Substitutions in a nanobody against a hydrogenase maturation protease

The target was a hydrogenase maturation protease from the TACK group of archaea, possibly one domain of the full protein. Its site combined the exposed edge of a strand, neighbouring loops and helical surface, with nonpolar patches among many charged side chains. All structures and outcomes here are computed predictions that no experiment has verified.

Target sequence: MRILVAGVGNRLRRDDGFGPRVVDLLSELSLPENVELRDVGTAGLTIATDLSDYDAAIFLDTMDVEGEPGRLYKAEVEIGETVDDVGELARMTLHEVGLEGLLRFSSAIGTLPPKVILIGCKPKVLSAGIGLSPEVEMAAERAVDMVLDTLRGLRREDRE

Starting nanobody: QVQLVESGGGSVQAGGSLRLSCAASGSFLSVLAMGWYRQAPGKQRELVAAIDSRGITEYADFVKGRFTISRDNAKNTVYLQMNSLKPEDTAVYYCKALIITYGETNILRYYWGQGTQVTVSS

Backbone model:
Amino acid sequence: MRILVAGVGNRLRRDDGFGPRVVDLLSELSLPENVELRDVGTAGLTIATDLSDYDAAIFLDTMDVEGEPGRLYKAEVEIGETVDDVGELARMTLHEVGLEGLLRFSSAIGTLPPKVILIGCKPKVLSAGIGLSPEVEMAAERAVDMVLDTLRGLRREDRE
Amino acid sequence: QVQLVESGGGSVQAGGSLRLSCAASGSFLSVLAMGWYRQAPGKQRELVAAIDSRGITEYADFVKGRFTISRDNAKNTVYLQMNSLKPEDTAVYYCKALIITYGETNILRYYWGQGTQVTVSS
């Protein structure tokens, strides 16, 4: 089983740097050989074409859901076949690589892995600037543990 | 269960206006993005406009500034103000929403409305 862990977001927009920050923290750990880390901001749309190489993908991103800033959520992603035009999706996604656009584009070109998981964080501050708010920095540290737990869960499912 | 309820369709003369609305209902959910698609007879369903929870919008090229999407997050409702309507805009308009549902397992999924007819006469 090959697993991708990908950080989504813009490091130059305060808490929108959550995903990349978690990837940075994970890169300091010894991870299993079957786990690859990616920063979507540096990979761009090429990550969408690479997704077919993995059996599972874990995306780390901000989620503007109800709750207090720094709250973490894990969800299974069920994006079915899309009706969107691939050329239009590619053009929109090239302007700003966001998770929804990436998932729509990947679905349209048929590269989504069979298992897609989102670990999301409620942001506090999304203005221009570098560095996470204290609440989101603490959430990034907790998200490392959530990723590790998710990886263990995927390994158990693989043995069935 | 999650439901999307559309309203505001109907018949109008060319050059006229309509306002569509779509409300997401259900318990234990967050709506991350909402939008409108349309399907004319014999054609594929196509994006018209979308808006995410932060208010960032996307529009199809054929809109050319004639339509405006907006949302009311407190009501989980999206609106499409359609101005300067043309006969080519005649289609069934579908609401689409990206929703996370909370439960034993949280699930992020798209949901579709039933569609509302828009007819534009010459």
């Amino acid at each position: 089983m090959r697993i991708l862990v990908a950080g989504v977001g813009n490091r130059l927009r305060r808490d929108d740097g959550f995903g990349p920050r978690v990837v940075d923290l994970l890169s300091e750990l010894s991870l299993p050989e079957n786990v690859e880390l990616r920063d979507v901001g540096t990979a761009g749309l090429t990550i969408a074409t690479d997704l077919s190489d993995y059996d599972a993908a874990i995306f780390l991103d901000t989620m503007d859901v109800e709750g207090e800033p720094g709250r973490l959520y894990k969800a299974e992603v069920e994006i079915g076949e899309t009706v969107d035009d691939v050329g239009e999706l590619a053009r929109m996604t090239l302007h700003e690589v966001g998770l929804e656009g990436l998932l729509r584009f990947s679905s349209a070109i048929g590269t989504l892995p069979p298992k897609v998981i989102l670990i999301g964080c409620k942001p506090k501050v999304l203005s221009a600037g570098i560095g996470l708010s204290p609440e989101v920095e603490m959430a990034a540290e907790r998200a490392v543990d959530m990723v590790l737990d998710t990886l263990r869960g995927l390994r158990r499912e693989d043995r069935e | 269960q999650v439901q999307l309820v559309e309203s505001g369709g109907g018949s109008v003369q060319a050059g006229g206006s309509l306002r569509l609305s779509c409300a997401a209902s259900g318990s234990f959910l967050s709506v991350l993005a909402m939008g409108w698609y349309r399907q004319a007879p014999g054609k594929q369903r196509e994006l018209v406009a979308a808006i995410d929870s932060r208010g960032i919008t996307e529009y199809a090229d054929f809109v050319k500034g004639r339509f405006t999407i907006s949302r009311d997050n407190a009501k989980n409702t999206v609106y499409l103000q359609m101005n300067s309507l043309k006969p080519e805009d005649t289609a069934v308009y579908y609401c689409k929403a990206l929703i996370i549902t909370y439960g034993e397992t949280n699930i992020l999924r798209y949901y579709w409305g039933q569609g509302t007819q828009v007819t534009v006469s010459s």

Residues are numbered sequentially along each chain, without an antibody numbering scheme. The starting nanobody served as the initial working design.

Step 1 was K96->N in CDR3, where the lysine only grazed target D84. The substitution made little difference to predicted binding and was not kept. The asparagine had no steady contact, and binder D61 now lay near the like-charged target E88. The lysine probably contributed little in this design.

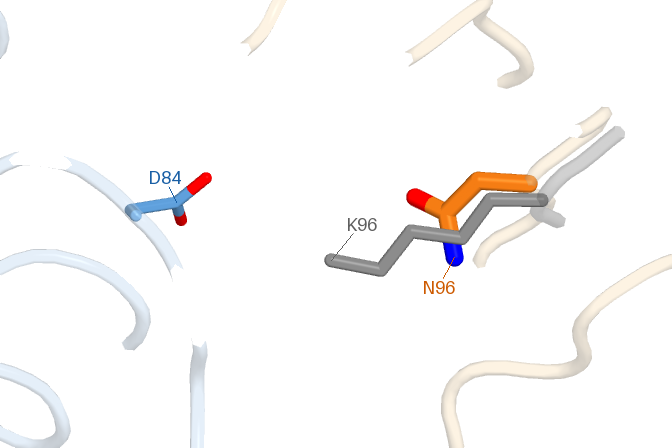
K96->N beside target D84, with the old side chain gray, the new one orange and target residues blue. Each close-up shows one of several predicted models, with close polar atoms joined by dashes; a bond that most other predictions lack is treated as absent in the text.

Step 2 was Y102->I in CDR3, where the tyrosine rested against target Y73. When it was introduced, modelled binding was essentially unchanged, so the tyrosine stayed. Isoleucine also met Y73, and binder A33 gained a contact with target E100. Nonpolar contact without a ring seemed sufficient here.

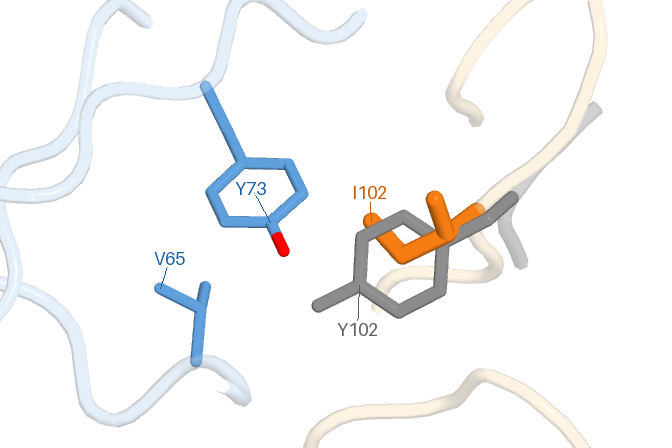
Y102->I with target V65 and Y73.

Step 3 was L98->F/L108->I in CDR3. L98 touched target E100, while L108 lay against target V77 and formed backbone hydrogen bonds with E76 and E78. With both installed, the nanobody was predicted to be a superior binder and became the working design. F98 reached target V77 and I79 as well as E100, and I108 added A75 and L118 while keeping the backbone bonds. The larger ring and the strand-favoring isoleucine probably filled this nonpolar patch better, though the step did not separate their effects.

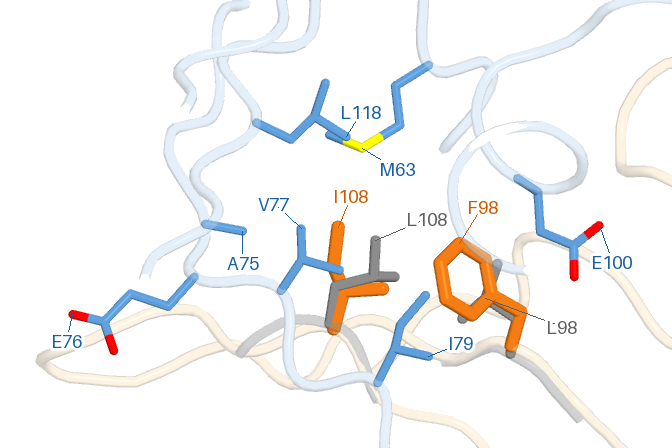
L98->F/L108->I with target A75, V77, I79, E100 and L118.

Step 4 was I107->N/R109->H in CDR3. Both original residues lay against target E78, the arginine forming a salt bridge. The pair was expected to lower affinity sharply and was dropped. No reliable pose emerged. Histidine is shorter than arginine and mostly uncharged, and asparagine suits a strand less than isoleucine, so either could have been responsible.

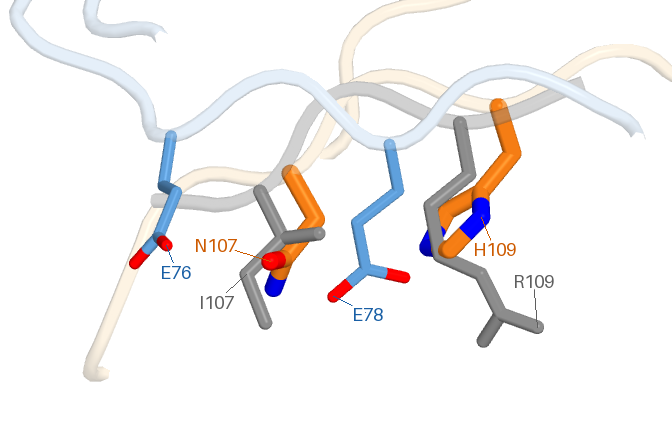
I107->N/R109->H with target E76 and E78.

Step 5 was F98->Y, at the ring touching target V77, I79 and E100. It impaired predicted binding, and phenylalanine stayed. Tyrosine kept only the E100 contact, which suggests that its hydroxyl was poorly accommodated beside the nonpolar pair.

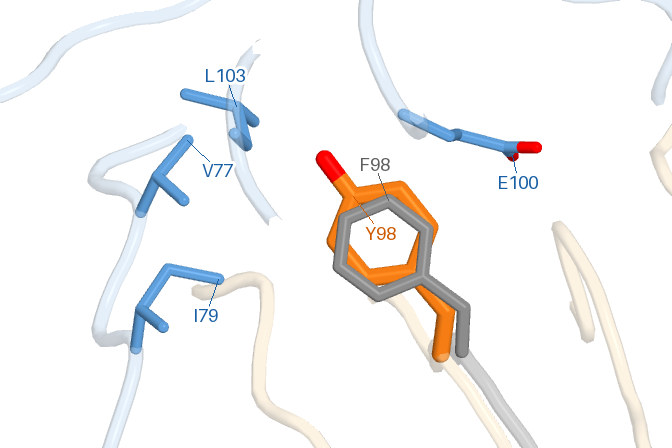
F98->Y with target V77, I79, E100 and L103.

Step 6 was Y59->K in CDR2, where the tyrosine brushed target M92. Modelled binding was left about the same, and the working design stood. The lysine made no lasting contact, and the salt bridge from binder D61 to target R91 disappeared. Neither that bridge nor the tyrosine appeared essential.

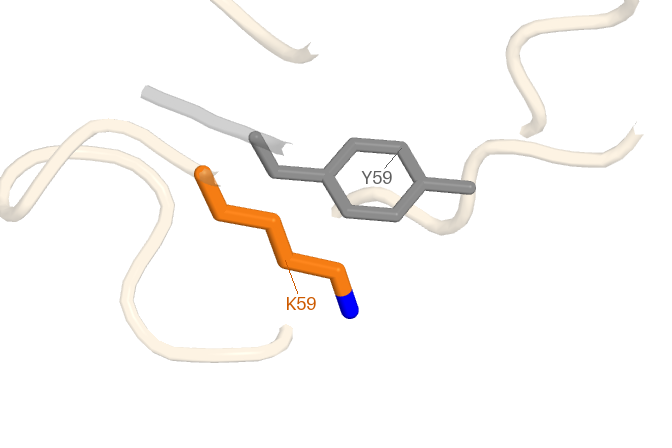
Y59->K, with no target residue near enough to be drawn.

Step 7 was L32->I/R54->D. In CDR1, L32 touched target M63; in CDR2, R54 formed a salt bridge with target D16 and lay against L126. With these installed, the nanobody was predicted to be a far inferior binder and was set aside. I32 still met M63, but D54 lost the bridge and scarcely reached L126. The pose shifted, and framework residues Y37 and R45 lost their contacts with target D84 and V83, respectively. Charge reversal near an acidic residue was the likelier cause, although it was not tested alone.

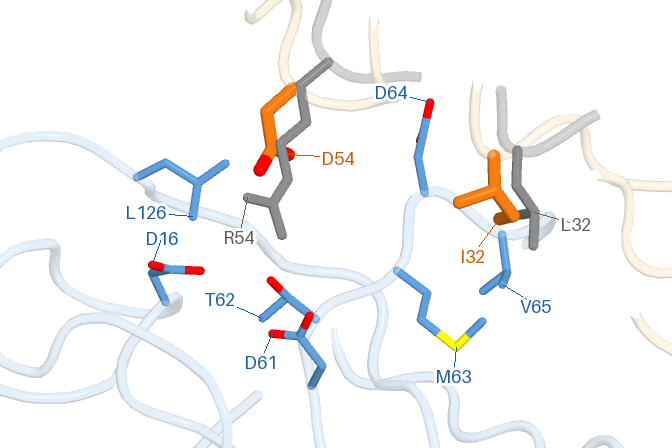
L32->I/R54->D with target D16, M63, D64 and L126.

Step 8 was I100->R in CDR3, where the isoleucine lightly touched target M63 and A75. It was expected to lower affinity and was not kept. The nanobody adopted a different pose, with the arginine forming a salt bridge to target D24 and a hydrogen bond to S27. A long, charged side chain may have fitted the original nonpolar surroundings poorly.

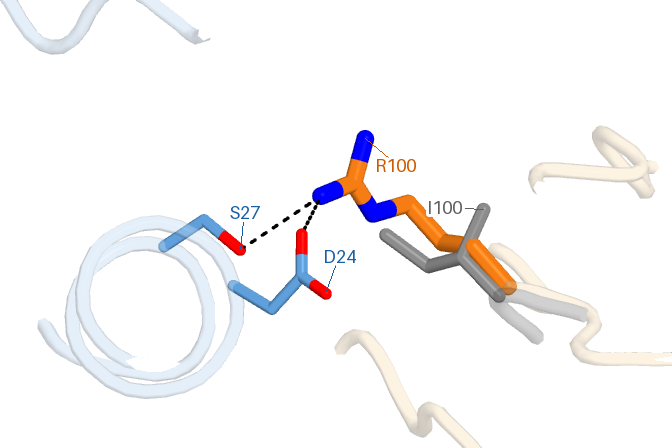
I100->R with target D24 and S27, the old binder laid onto the new pose.

Step 9 was Y110->N in CDR3. The tyrosine lay against target I79, E100 and R104 and hydrogen-bonded to E100. The substitution greatly impaired predicted binding and was discarded. In a shifted pose, asparagine only skimmed target E76 and D85, and binder Y37 and R45 again lost their contacts with target D84 and V83. The large ring probably helped seat the whole nanobody.

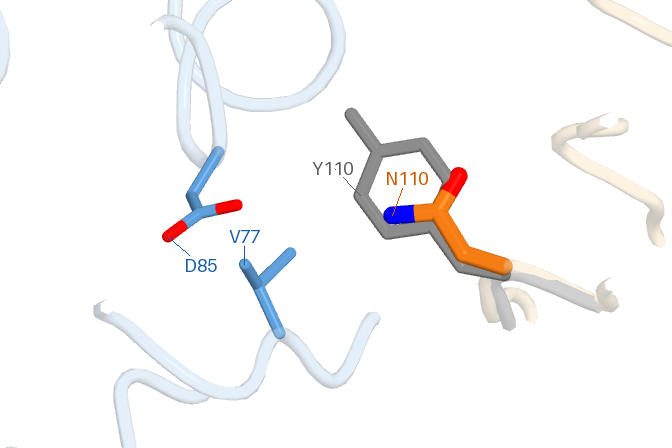
Y110->N with target V77 and D85, the old binder laid onto the new pose.

Step 10 was I100->S, replacing the isoleucine that grazed target M63 and A75. When it was introduced, modelled binding was much weakened, so isoleucine remained. The complex could not be placed with confidence. Such light contacts hardly explain the loss, but both serine and arginine would fit a need for nonpolar bulk here, perhaps to shape CDR3.

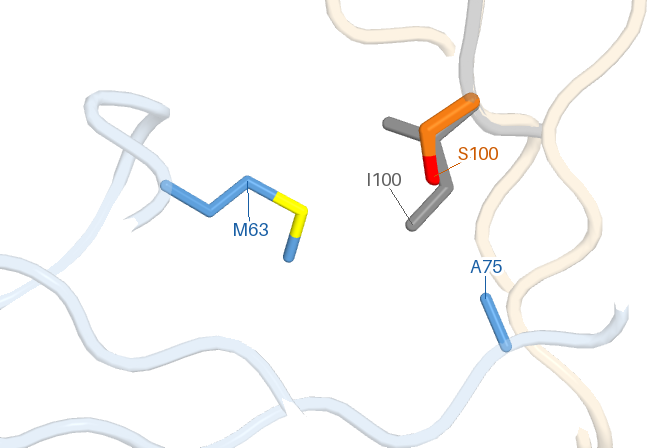
I100->S with target M63 and A75, the variant laid onto the earlier design's pose.

Step 11 was S30->R in CDR1, where the serine sat against target V65. With arginine installed, the nanobody was predicted to be a much poorer binder and was not carried forward. R30 formed salt bridges with target D64 and E66 and a hydrogen bond to the D64 backbone, and binder N73 also bonded to D64. However, R30 left V65 and approached the positive target K122. Repulsion may have played a part, but the contacts do not explain so large a drop.

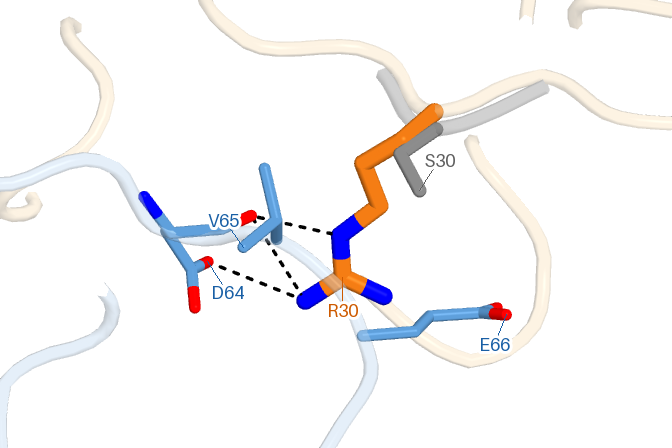
S30->R with target D64, V65 and E66.

Step 12 was I108->L/Y110->F. I108 touched target A75, V77 and L118, while Y110 touched I79, E100 and R104 and hydrogen-bonded to E100. The pair was expected to lower affinity and was dropped. L108 kept its backbone bonds but lost A75, and F110 kept the packing without the hydrogen bond. Binder F98 also traded target I79 for L103. The missing hydroxyl, the altered nonpolar fit or both could have mattered.

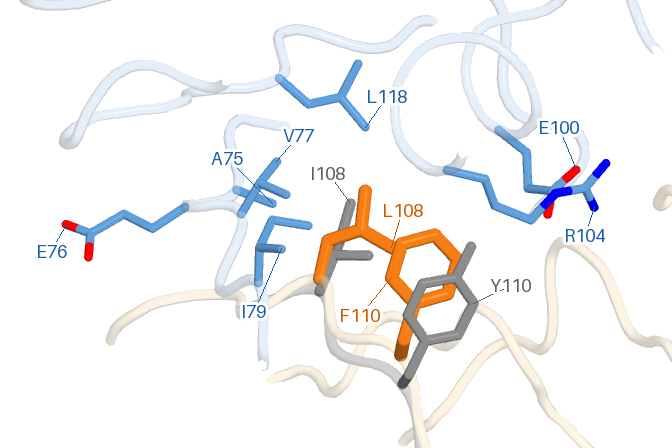
I108->L/Y110->F with target A75, V77, I79, E100, R104 and L118.

Step 13 was F98->M/Y110->R, replacing two rings that both contacted target I79 and E100. This severely impaired predicted binding, and both rings were retained. The model found no dependable pose. Flexible chains probably could not reproduce the rings' packing, and arginine may have been repelled by target R104, but the individual effects were unresolved.

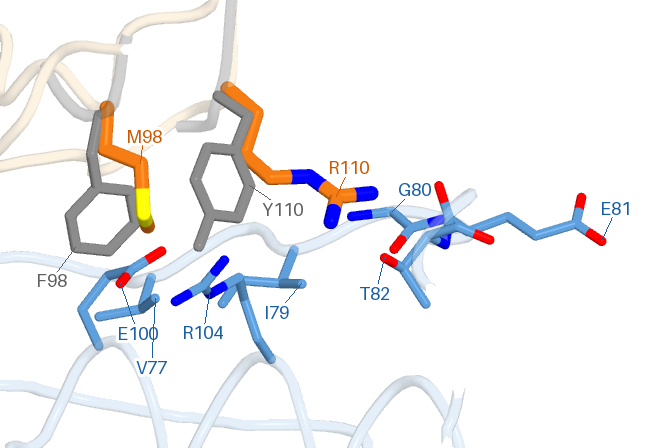
F98->M/Y110->R with target V77, I79, E100 and R104, the variant laid onto the earlier design's pose.

Step 14 was N106->Q/I108->L in CDR3. N106 hydrogen-bonded to the backbone of target K74, touched A75 and paired its own backbone with E76; I108 touched target A75, V77 and L118. When the pair was introduced, modelled binding was greatly weakened, and the working design stood. Q106 lost the K74 bond, and L108 lost A75 and L118, although the backbone pairing survived. Glutamine's extra carbon may have misplaced its amide, but the leucine could have shared the blame.

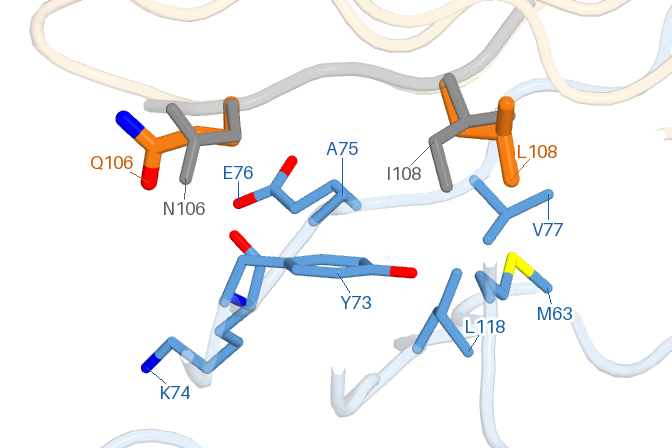
N106->Q/I108->L with target K74, A75, E76, V77 and L118.

Step 15 was K96->H/I100->E. In the working design, K96 by now formed a salt bridge with target D84, while I100 lightly touched M63 and A75. With both installed, the nanobody was predicted to be a far weaker binder and was set aside. No trustworthy pose resulted. Glutamate fitted the pattern of polar residues faring badly at binder position 100, though losing the lysine's bridge may also have counted.

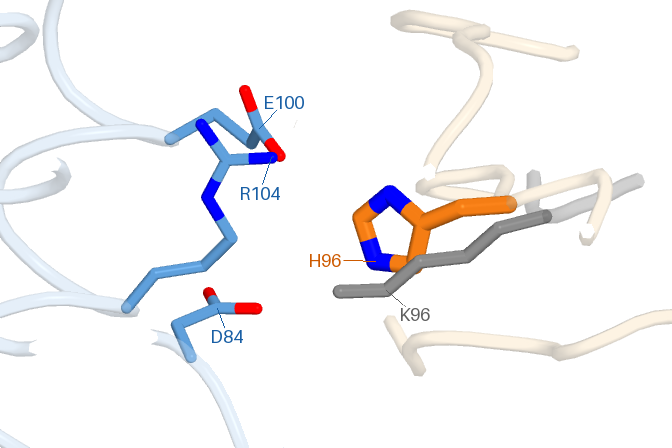
K96->H with target D84, E100 and R104.

Step 16 was A33->S in CDR1, where the alanine had no steady contact with the target. It was expected to raise affinity and entered the working design. The serine hydrogen-bonded to target E100, while binder K96 came near the like-charged target R104. The small hydroxyl probably gave the carboxylate a partner without crowding its neighbours.

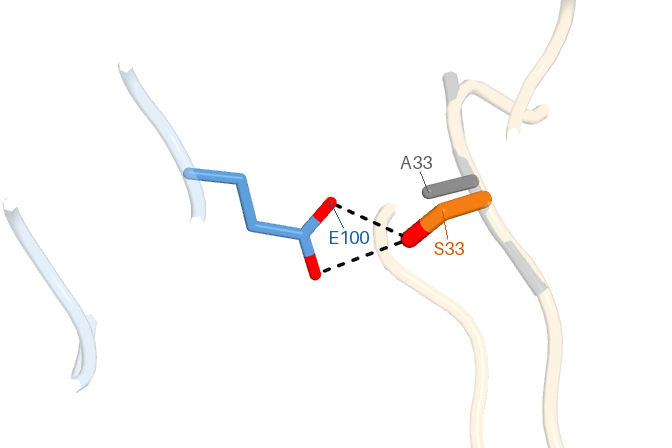
A33->S with target E100.

Step 17 was S33->Y/F98->L. S33 hydrogen-bonded to target E100, and F98 lay against I79 and E100. The pair strongly impaired predicted binding and was not kept. Y33 pressed against target E100 and R104 and bonded to R104 instead, while L98 made only glancing contacts. Binder Y110 lost its packing and hydrogen bond with target E100, and binder D52 came near that same acid. Crowding by tyrosine, perhaps compounded by the smaller leucine, probably disrupted this cluster.

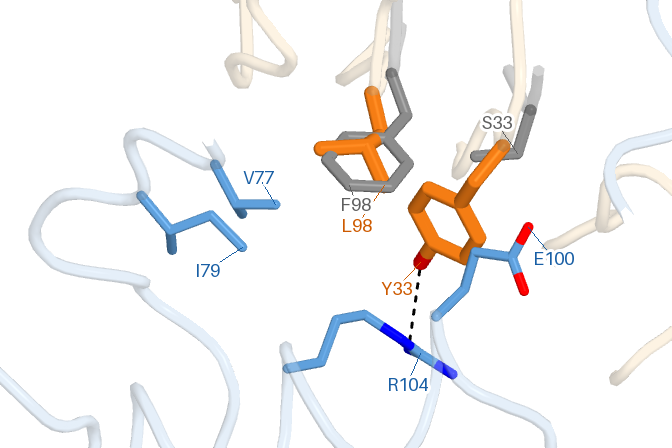
S33->Y/F98->L with target V77, I79, E100 and R104.

The best design came from step 16 and carried A33->S/L98->F/L108->I. It was predicted to bind far better than the starting nanobody, with a confidently modelled interface.

Final nanobody: QVQLVESGGGSVQAGGSLRLSCAASGSFLSVLSMGWYRQAPGKQRELVAAIDSRGITEYADFVKGRFTISRDNAKNTVYLQMNSLKPEDTAVYYCKAFIITYGETNIIRYYWGQGTQVTVSS

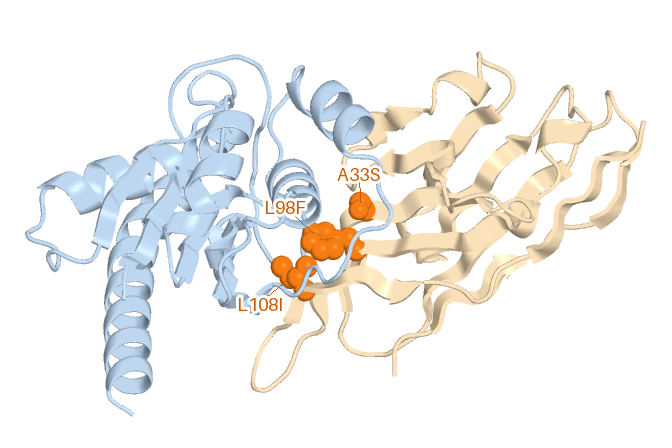
The final complex, with the target pale blue, the binder pale orange and side chains that differ from the start as orange spheres.

The predictions favor a binder whose CDR3 pairs its backbone with target E76 and E78, with N106 reaching the target K74 backbone and I108 covering A75, V77 and L118. Around target I79 and E100, they favor phenylalanine at binder position 98, tyrosine at 110 and a small hydrogen-bond donor, serine, at 33. They also favor nonpolar bulk at binder position 100. Binder R54 facing target D16 and binder I107 and R109 at target E78 appear worth keeping, though these were changed only in paired substitutions. The contacts of framework Y37 and R45 with target V83 and D84 belong to the favored pose, whereas binder positions 59 and 102 look more tolerant.

The predictions argue against polar or charged residues at binder position 100, tyrosine at 98, loss of the ring at 110 and arginine at 30. Less firmly, they disfavor an acid at 54, a longer amide at 106 and bulk at 33. New salt bridges alone were no guide to better predicted binding, which came with closer nonpolar packing and a small, well-placed hydroxyl.